Designing an antibody Fv against Holliday junction resolvase

Holliday junction resolvase is an enzyme that cuts four-way DNA junctions. The site considered here combines a helical face, carrying tyrosines and charged side chains, with a neighbouring acidic strand and nearby loops. All structures and binding changes below are computed, not measured in the lab.

Target sequence: MKLKIEIEGIPPSVNHAYRKRGNGYGMYMTATAREFKEYVHYLAVKAMRKAKWTRLPNDKSFYKMKVYFYFKNRRHPDPNNLLKILIDALEGVVFENDRNIDIETNSSITGENKTLVVFEK

Starting Fv: VH: EVQLVESGAEVKKPGSSVKVSCKASGYTFTDARIHWVRQAPGQGLEWMGGILPDFGKTYYAQKFQGRVTITADESTSTAYMELSSLRSEDTAVYYCARGRLTRPSKMDVWGQGTTVTVSS VL: QSALTQPASVSGSLGQSVTISCTGTSSDGGGLDGVSWYQQHPGKAPNLMIYESTRASGVSNRFSGSKSGNTASLTISGLQAEDEADYYCSSRATSLRLVFGGGTKLTVL

In silico complex, binder last:
Amino acid sequence: MKLKIEIEGIPPSVNHAYRKRGNGYGMYMTATAREFKEYVHYLAVKAMRKAKWTRLPNDKSFYKMKVYFYFKNRRHPDPNNLLKILIDALEGVVFENDRNIDIETNSSITGENKTLVVFEK
Amino acid sequence: EVQLVESGAEVKKPGSSVKVSCKASGYTFTDARIHWVRQAPGQGLEWMGGILPDFGKTYYAQKFQGRVTITADESTSTAYMELSSLRSEDTAVYYCARGRLTRPSKMDVWGQGTTVTVSS
Amino acid sequence: QSALTQPASVSGSLGQSVTISCTGTSSDGGGLDGVSWYQQHPGKAPNLMIYESTRASGVSNRFSGSKSGNTASLTISGLQAEDEADYYCSSRATSLRLVFGGGTKLTVL
């Protein structure tokens, strides 16, 4: 059984998703990152309803999460910096805890920024 | 035969509000977004905002933040755009457009447009 | 992506090709996403022609879209009289917000 979530664009990198607070203590999520999480949350819920997918439990199993990053050009962010916001957006929606998620990342340059996430169980 | 049908033309005085409706048919209303786009006479297209109908989640261009309210009614498959504190520069044609859920920038169906004239 | 720049006008003769550019302001590799092209005849609603490089249903193969760097291009080959219209690009400004280019008036000579 597979769940596919197609996302126009790529996640904001962790460097652009968080900023220091003006008092020098702690971090806050930027508006851009917050909008991305809201978008992904909405897409995930719609995809789960169509696939009749139940949230992956916090158990002893590992579930495969395949992430495909498609980049517009060679000036893309480091793919490793894109996963944090994506995982945060899906936690509590598609899966309960990322401890149960075995992540495989694939990247290519296609001329169009796009993200595809596939879960298998 | 996906269609978006907008309400009729309006003539308004400065300082008043206008509410334009956009009735969708031929598709499942909650499977897509509705965008609102305006065009002043002789000018280009300007994105005003949009809505995710089943969540009621709205997003507005900063220029219109505080003056525009976009809503949707799932039971009638109708979206609404209300613009308040009207000025003469708000004279324009107001379009609704369907954006695809996974491709929100792909506005594949457009209403015919609602002319709003603001004059004293 | 905060702004899109298009030429104000372009022209071409019947049977020739023209290209309309759409340039974004972002250079971080995440900009100019979800580029779409719209044709608008006078008094009519805009009509989707191209999403990224894919033609909308019923659109002639004379229309093509491409993207290189921070510039998207609409190319119209074999120009016909009915191609005379205003053309707009759009893209995502953020995940949820859109922006249009200023539009390009195409004149067919």
């Amino acid at each position: 059984m597979k769940l596919k979530i197609e996302i126009e664009g790529i996640p904001p990198s962790v460097n652009h998703a968080y900023r220091k607070r003006g008092n020098g203590y702690g971090m806050y999520m930027t508006a851009t990152a917050r909008e991305f999480k809201e978008y992904v949350h909405y897409l995930a819920v719609k995809a789960m309803r169509k696939a009749k997918w139940t949230r992956l439990p916090n158990d002893k199993s590992f579930y495969k999460m395949k992430v495909y990053f498609y980049f517009k050009n060679r000036r893309h962010p480091d793919p490793n910096n894109l996963l944090k916001i994506l995982i945060d957006a899906l936690e509590g929606v598609v899966f309960e805890n990322d401890r149960n998620i075995d992540i495989e990342t694939n990247s290519s340059i296609t001329g169009e920024n796009k993200t595809l996430v596939v879960f298998e169980k | 035969e996906v269609q978006l049908v907008e309400s009729g033309a309006e003539v308004k005085k400065p300082g008043s509000s206008v509410k334009v409706s956009c009735k969708a048919s031929g598709y499942t209303f909650t499977d897509a977004r509705i965008h609102w786009v305006r065009q002043a006479p002789g000018q280009g297209l300007e994105w005003m905002g949009g809505i995710l109908p089943d969540f009621g989640k709205t997003y507005y261009a900063q220029k219109f933040q505080g003056r525009v309210t976009i809503t949707a009614d799932e039971s009638t498959s109708t979206a609404y755009m209300e613009l308040s504190s009207l000025r003469s520069e708000d004279t324009a044609v107001y379009y609704c457009a369907r954006g695809r859920l996974t491709r929100p920038s792909k506005m594949d169906v457009w209403g015919q447009g609602t002319t709003v004239t603001v004059s004293s | 992506q905060s702004a899109l720049t298009q030429p104000a006008s372009v022209s071409g003769s019947l049977g020739q090709s023209v290209t309309i550019s759409c340039t974004g302001t972002s250079s971080d590799g995440g900009g100019l996403d979800g580029v779409s092209w719209y044709q608008q005849h006078p008094g009519k609603a805009p009509n989707l022609m191209i999403y990224e490089s894919t033609r909308a249903s019923g659109v002639s193969n004379r229309f093509s879209g491409s993207k290189s760097g921070n510039t998207a291009s609409l190319t119209i080959s074999g120009l016909q009289a009915e191609d005379e219209a205003d053309y707009y690009c759009s893209s995502r400004a953020t995940s949820l917000r859109l922006v249009f280019g200023g539009g390009t008036k195409l004149t067919v000579l």

Binder residues carry H: for the heavy chain or L: for the light chain, and target residues have no prefix. Numbering is sequential along each chain rather than by an antibody scheme. Each round modifies the running best, initially the starting Fv.

In round 1, the binder is changed by H:D31E and H:Y59L. What follows for predicted binding is a large impairment. In the running best, H:D31 forms a salt bridge with K46 and H:Y59 hydrogen bonds to E38, both on the target helix. The variant cannot be placed reliably, so its contacts are unknown. Leucine lacks the tyrosine hydroxyl and glutamate moves the charge outward, and either could be responsible.

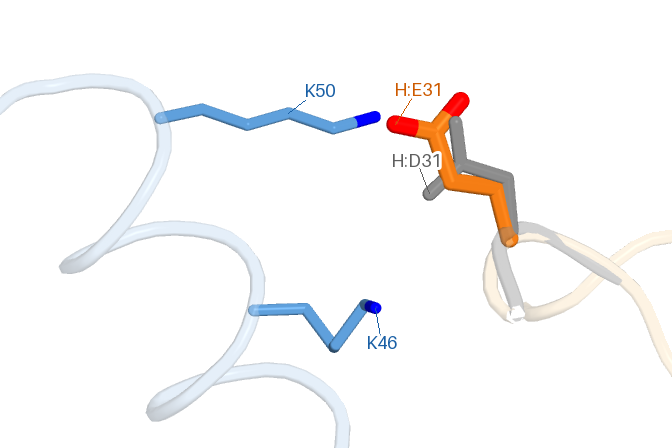
H:D31E overlaid on the earlier pose near K46 and K50, with the old side chain gray, the new one orange and target residues blue. In every panel, a dashed line is a polar contact in that particular model; the text goes by what most predictions agree on, which may be fewer bonds.

With L:G29H and L:S95R in round 2, modelled binding is far worse than that of the running best. L:G29 in CDR-L1 originally grazes K72, while L:S95 in CDR-L3 rests against E35 and Y39. No dependable complex emerges for the variant. Both substitutions add bulk, so crowding or a distorted loop is plausible.

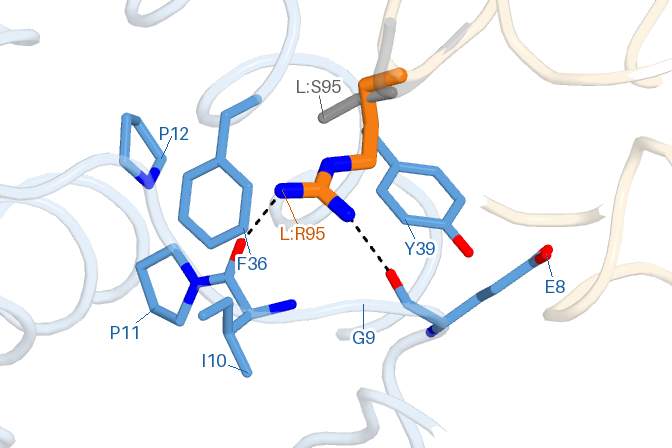
L:S95R with target residues including E8, F36 and Y39.

In round 3, H:T102D with L:L96F is predicted to be a strongly affinity-reducing change. Beforehand, H:T102 in CDR-H3 lightly touches E6, E8, Y39 and L43, and L:L96 lies against E35 and Y39. The new arrangement is uncertain, but aspartate may be repelled by the strand's glutamates, and phenylalanine may not fit the leucine's space.

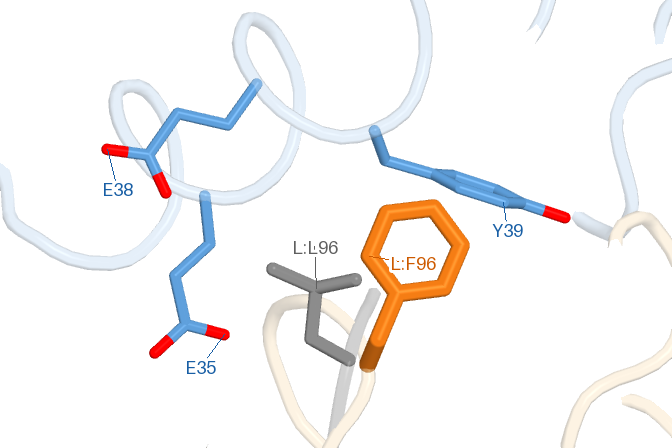
L:L96F overlaid on the earlier pose beside E35, E38 and Y39.

Round 4 compares the running best with the L:G29M and L:S95D variant, and the better predicted binder is the running best, by far. Again there is no trustworthy pose. Aspartate would bring a negative charge to the serine's place beside E35. However, arginine here also accompanies a loss in round 2, so size, or the glycine replaced in both rounds, may matter more than charge.

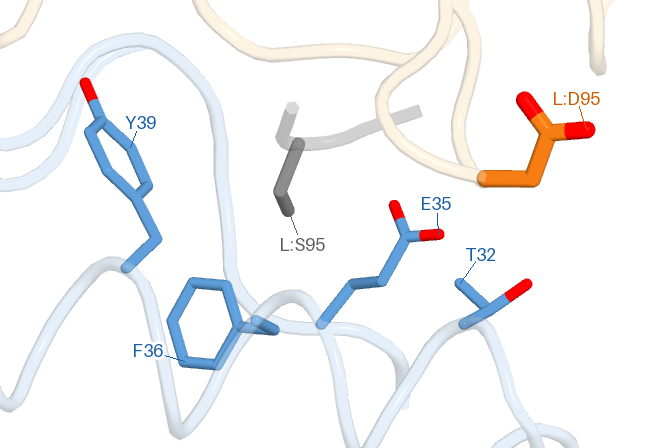
L:S95D overlaid on the earlier pose among T32, E35, F36 and Y39.

The round 5 binder, bearing H:T102L and L:G29Q, is expected to stick to the target far worse than the running best. Both original residues touch the target only lightly and the variant's placement is unresolved, so contacts do not explain the loss. These positions may help shape their loops, although neither is tested alone.

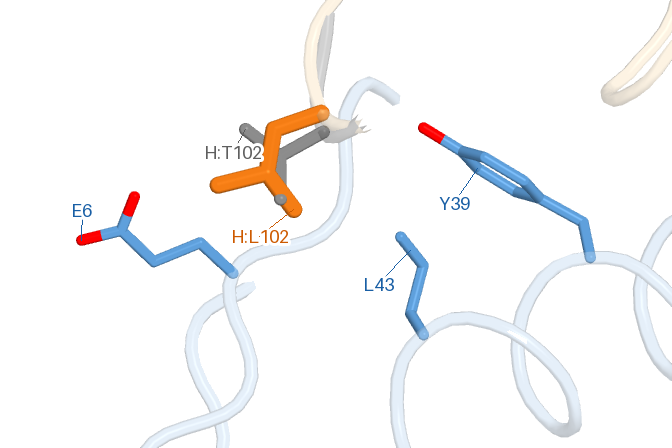
H:T102L with E6, Y39 and L43.

Round 6 changes the binder by H:T30E and H:K57Y, and computed binding is severely impaired. In the running best, the H:T30 backbone hydrogen bonds to K46, and H:K57 in CDR-H2 pairs with E38. The variant yields no reliable contacts. A backbone bond could survive a new side chain, but tyrosine cannot keep a salt bridge, which makes the missing lysine a reasonable suspect.

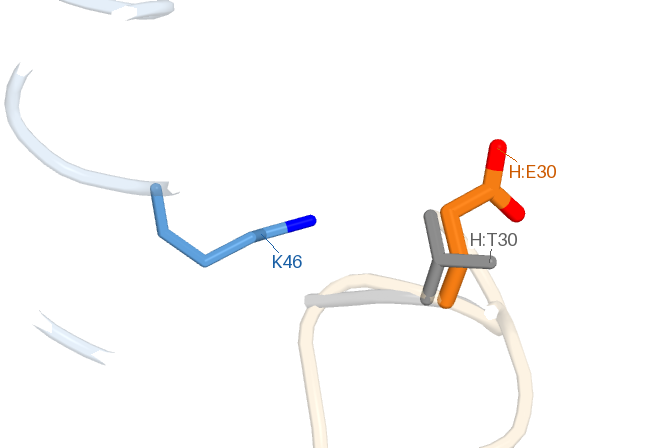
H:T30E overlaid on the earlier pose next to K46.

For L:S27D and L:G30S in round 7, predicted binding is about equal to that of the running best. Neither CDR-L1 position starts with a stable target contact. Afterwards, L:D27 still has none and L:S30 just brushes N113. This edge of the interface seems to tolerate small polar residues without benefiting from them, and neither is kept.

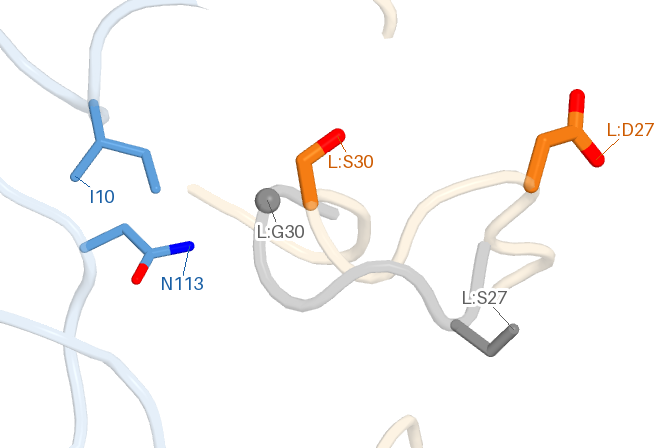
L:G30S and L:S27D with I10 and N113.

In round 8, the H:K57H and H:P104L variant sharply reduces modelled affinity. It replaces the lysine paired with E38 and the CDR-H3 proline that sits against E8 and Y39, and no clear binding mode remains. Histidine is shorter than lysine and mostly neutral, while leucine gives up proline's restraint on the backbone. The result echoes round 6, but neither round isolates the lysine.

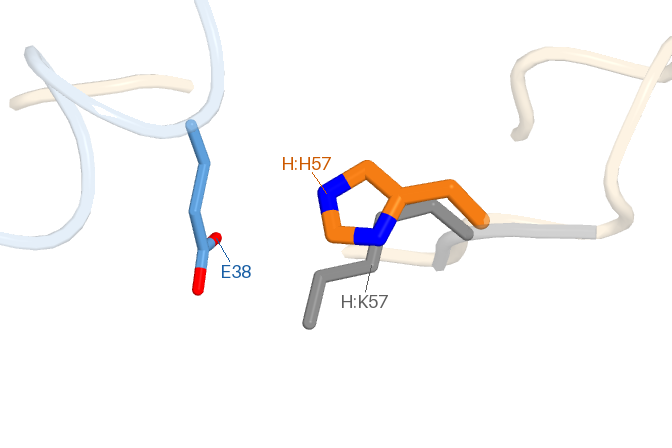
H:K57H overlaid on the earlier pose next to E38.

Of the running best and the round 9 variant, L:Y51N with L:R92D, the running best is predicted to bind much better. Both original residues engage E8: framework residue L:Y51 hydrogen bonds to it, and L:R92 forms a salt bridge with its side chain and a hydrogen bond to its backbone. The variant has no convincing placement. Asparagine may be too short to reach, and aspartate would probably turn attraction into repulsion.

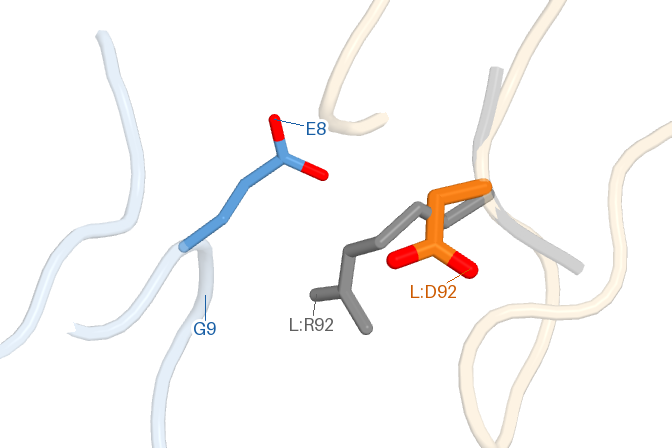
L:R92D overlaid on the earlier pose beside E8 and G9.

Bearing L:T94K and L:L96T, the round 10 binder is expected to hold the target far less well than the running best. L:T94 originally hydrogen bonds to E35, and L:L96 covers parts of E35 and Y39. What replaces these contacts is unclear. Lysine may be too long for the threonine's place despite its complementary charge, and threonine offers Y39 less nonpolar surface than leucine does.

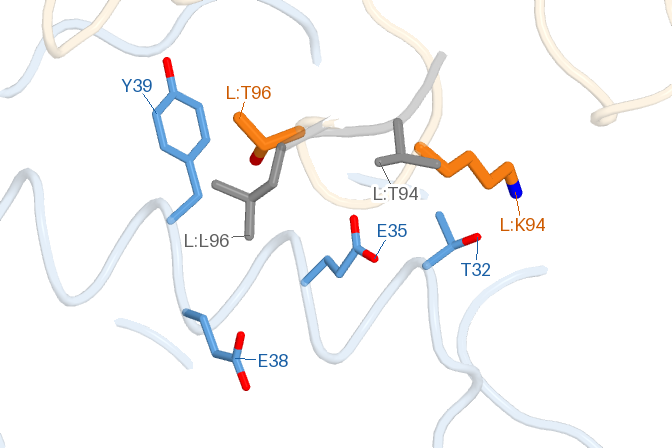
L:L96T and L:T94K overlaid on the earlier pose with T32, E35, E38 and Y39.

In round 11, the binder is changed by L:S27T and L:D28N, with essentially no net effect on predicted binding. Neither position makes a lasting target contact before or after, which fits the indifference to an added methyl group and a removed charge. The starting Fv remains the running best.

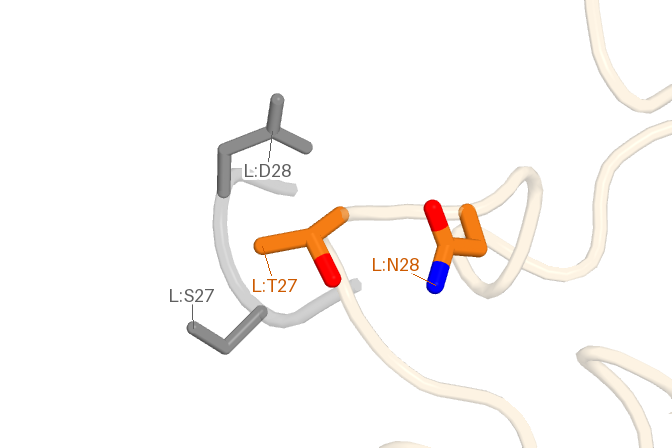
L:D28N and L:S27T, with the old binder overlaid on the new pose and no target residue close enough to draw.

With L:G30W and L:G34I in round 12, modelled binding is far better than that of the running best. L:G30 has no stable contact, whereas L:W30 lies against P77. L:G34 only skims E8, whereas L:I34 packs against it. A close approach between the like charges of L:E52 and E112 also disappears. Added packing and reduced repulsion could both contribute, and the credit cannot be divided between the substitutions. Both are carried forward.

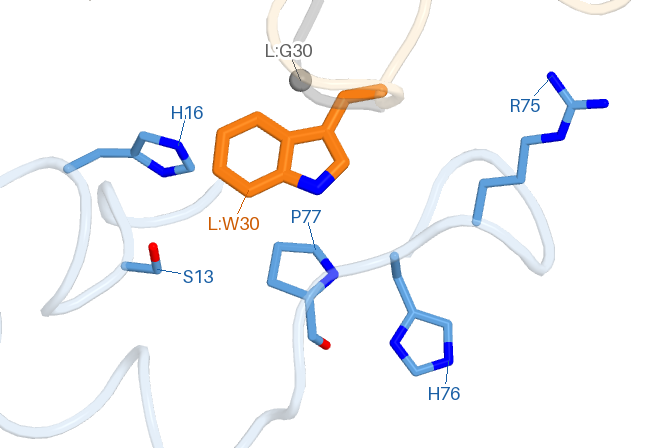
L:G30W, with the old binder overlaid on the new pose, near S13, H16, R75, H76 and P77.

In round 13, H:R33M with the reversion L:W30G is predicted to be a strongly affinity-enhancing change. The contact with P77 is lost, and neither H:R33 nor H:M33 in CDR-H1 steadily touches the target, so direct contacts do not explain the gain. Elsewhere, H:D54 gains a backbone hydrogen bond to Y42, and H:K57 now packs against E38. Methionine may let CDR-H2 settle onto the helix, though the reversion could also play a part. The tryptophan is evidently dispensable in this setting. This variant, which retains L:I34, becomes the running best.

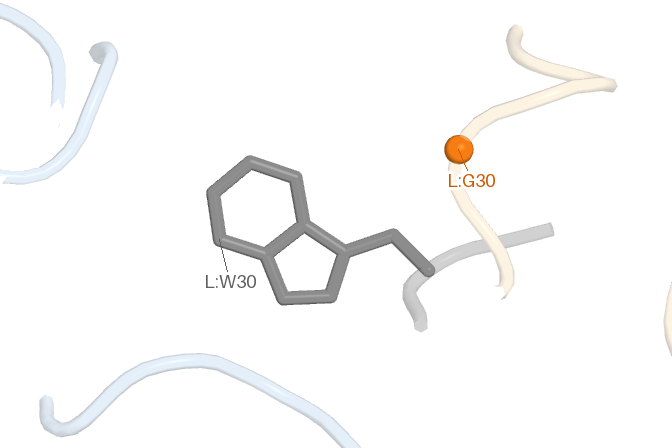
L:W30G, with the old binder overlaid on the new pose and no target residue close enough to draw.

Between the running best and the round 14 variant, H:T30W with H:Y59H, the better predicted binder is the running best. H:W30 keeps the backbone hydrogen bond to Y42 but trades threonine's hydrogen bond to K46 for packing. H:H59 preserves the tyrosine's contacts with E35 and E38. The salt bridges from H:K57 to E38 and from L:R92 to E8 are lost, suggesting that the substitutions unsettle polar contacts beyond their own positions.

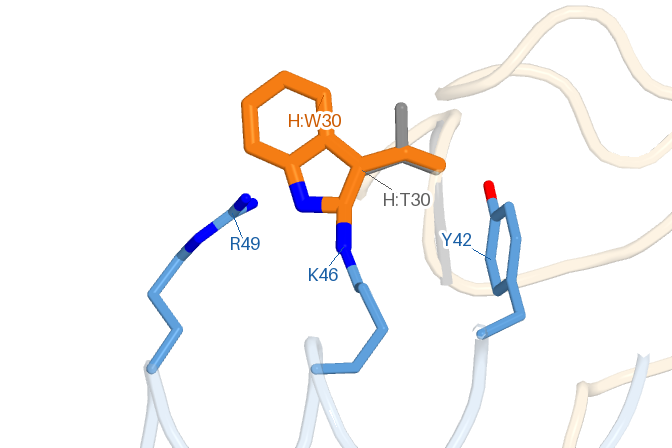
H:T30W with Y42, K46 and R49.

The round 15 binder, bearing L:G29V and L:T94S, is expected to stick about as well as the running best. Serine keeps threonine's hydrogen bond to E35, and valine lightly touches R75, H76 and P77, where glycine has no stable contact. L:S95 gains a backbone hydrogen bond to E35, while the packing of L:K67 against K72 and the L:R92 salt bridge to E8 are lost. These shifts may cancel out. Glycine at L:29 is thus not essential in this background, and neither substitution is kept.

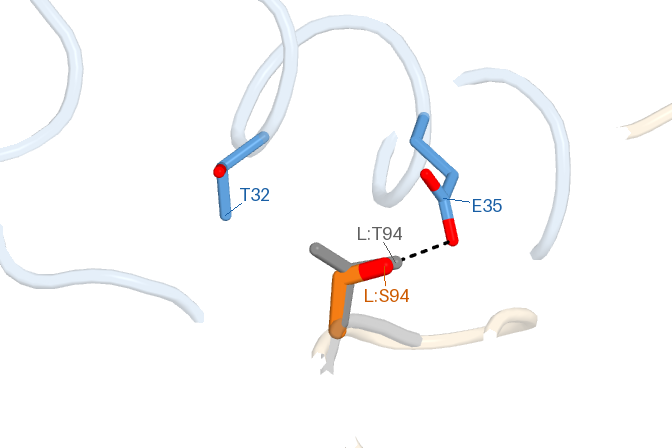
L:T94S with T32 and E35.

The best design overall comes from round 13. It differs from the start by H:R33M and L:G34I and is predicted to bind far better.

Final Fv: VH: EVQLVESGAEVKKPGSSVKVSCKASGYTFTDAMIHWVRQAPGQGLEWMGGILPDFGKTYYAQKFQGRVTITADESTSTAYMELSSLRSEDTAVYYCARGRLTRPSKMDVWGQGTTVTVSS VL: QSALTQPASVSGSLGQSVTISCTGTSSDGGGLDIVSWYQQHPGKAPNLMIYESTRASGVSNRFSGSKSGNTASLTISGLQAEDEADYYCSSRATSLRLVFGGGTKLTVL

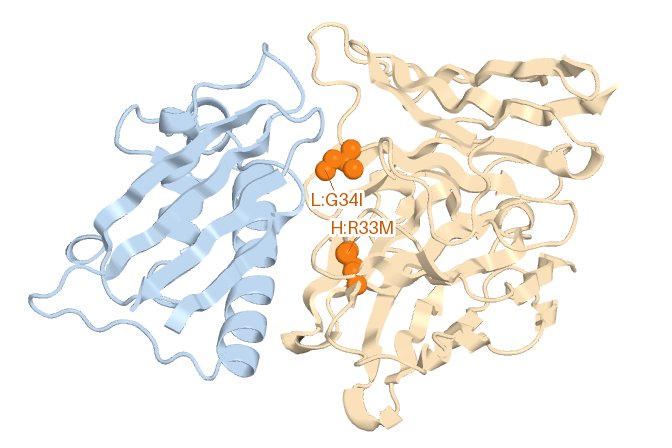
The whole final complex, with the target pale blue, the binder pale orange and the side chains from H:R33M and L:G34I as orange spheres.

The predictions favor a binder that matches the helix's charges and covers its tyrosines. Acidic H:D31 meets K46 and K50, H:D54 meets R49, and basic H:K57 and L:R97 meet E38 and E35, respectively. Nonpolar H:L52, H:F55 and H:L101 surround Y42, while H:P104 and L:L96 cover Y39. Small hydroxyl side chains suit H:30 and L:94. On the strand, H:R103 pairs with E6, and E8 is held by L:R92, L:Y51 and H:S105. Isoleucine at L:34, beside E8, and methionine at H:33 are favored in combination.

Because every substitution is tested with a partner, the cautions are tentative. The predictions favor keeping H:K57, H:P104 and L:L96, avoiding acidic residues facing E6, E8 or E35, and avoiding extra bulk at L:S95 and H:T102. Small polar substitutions at L:27, L:28 and L:30 appear tolerated but bring no predicted gain.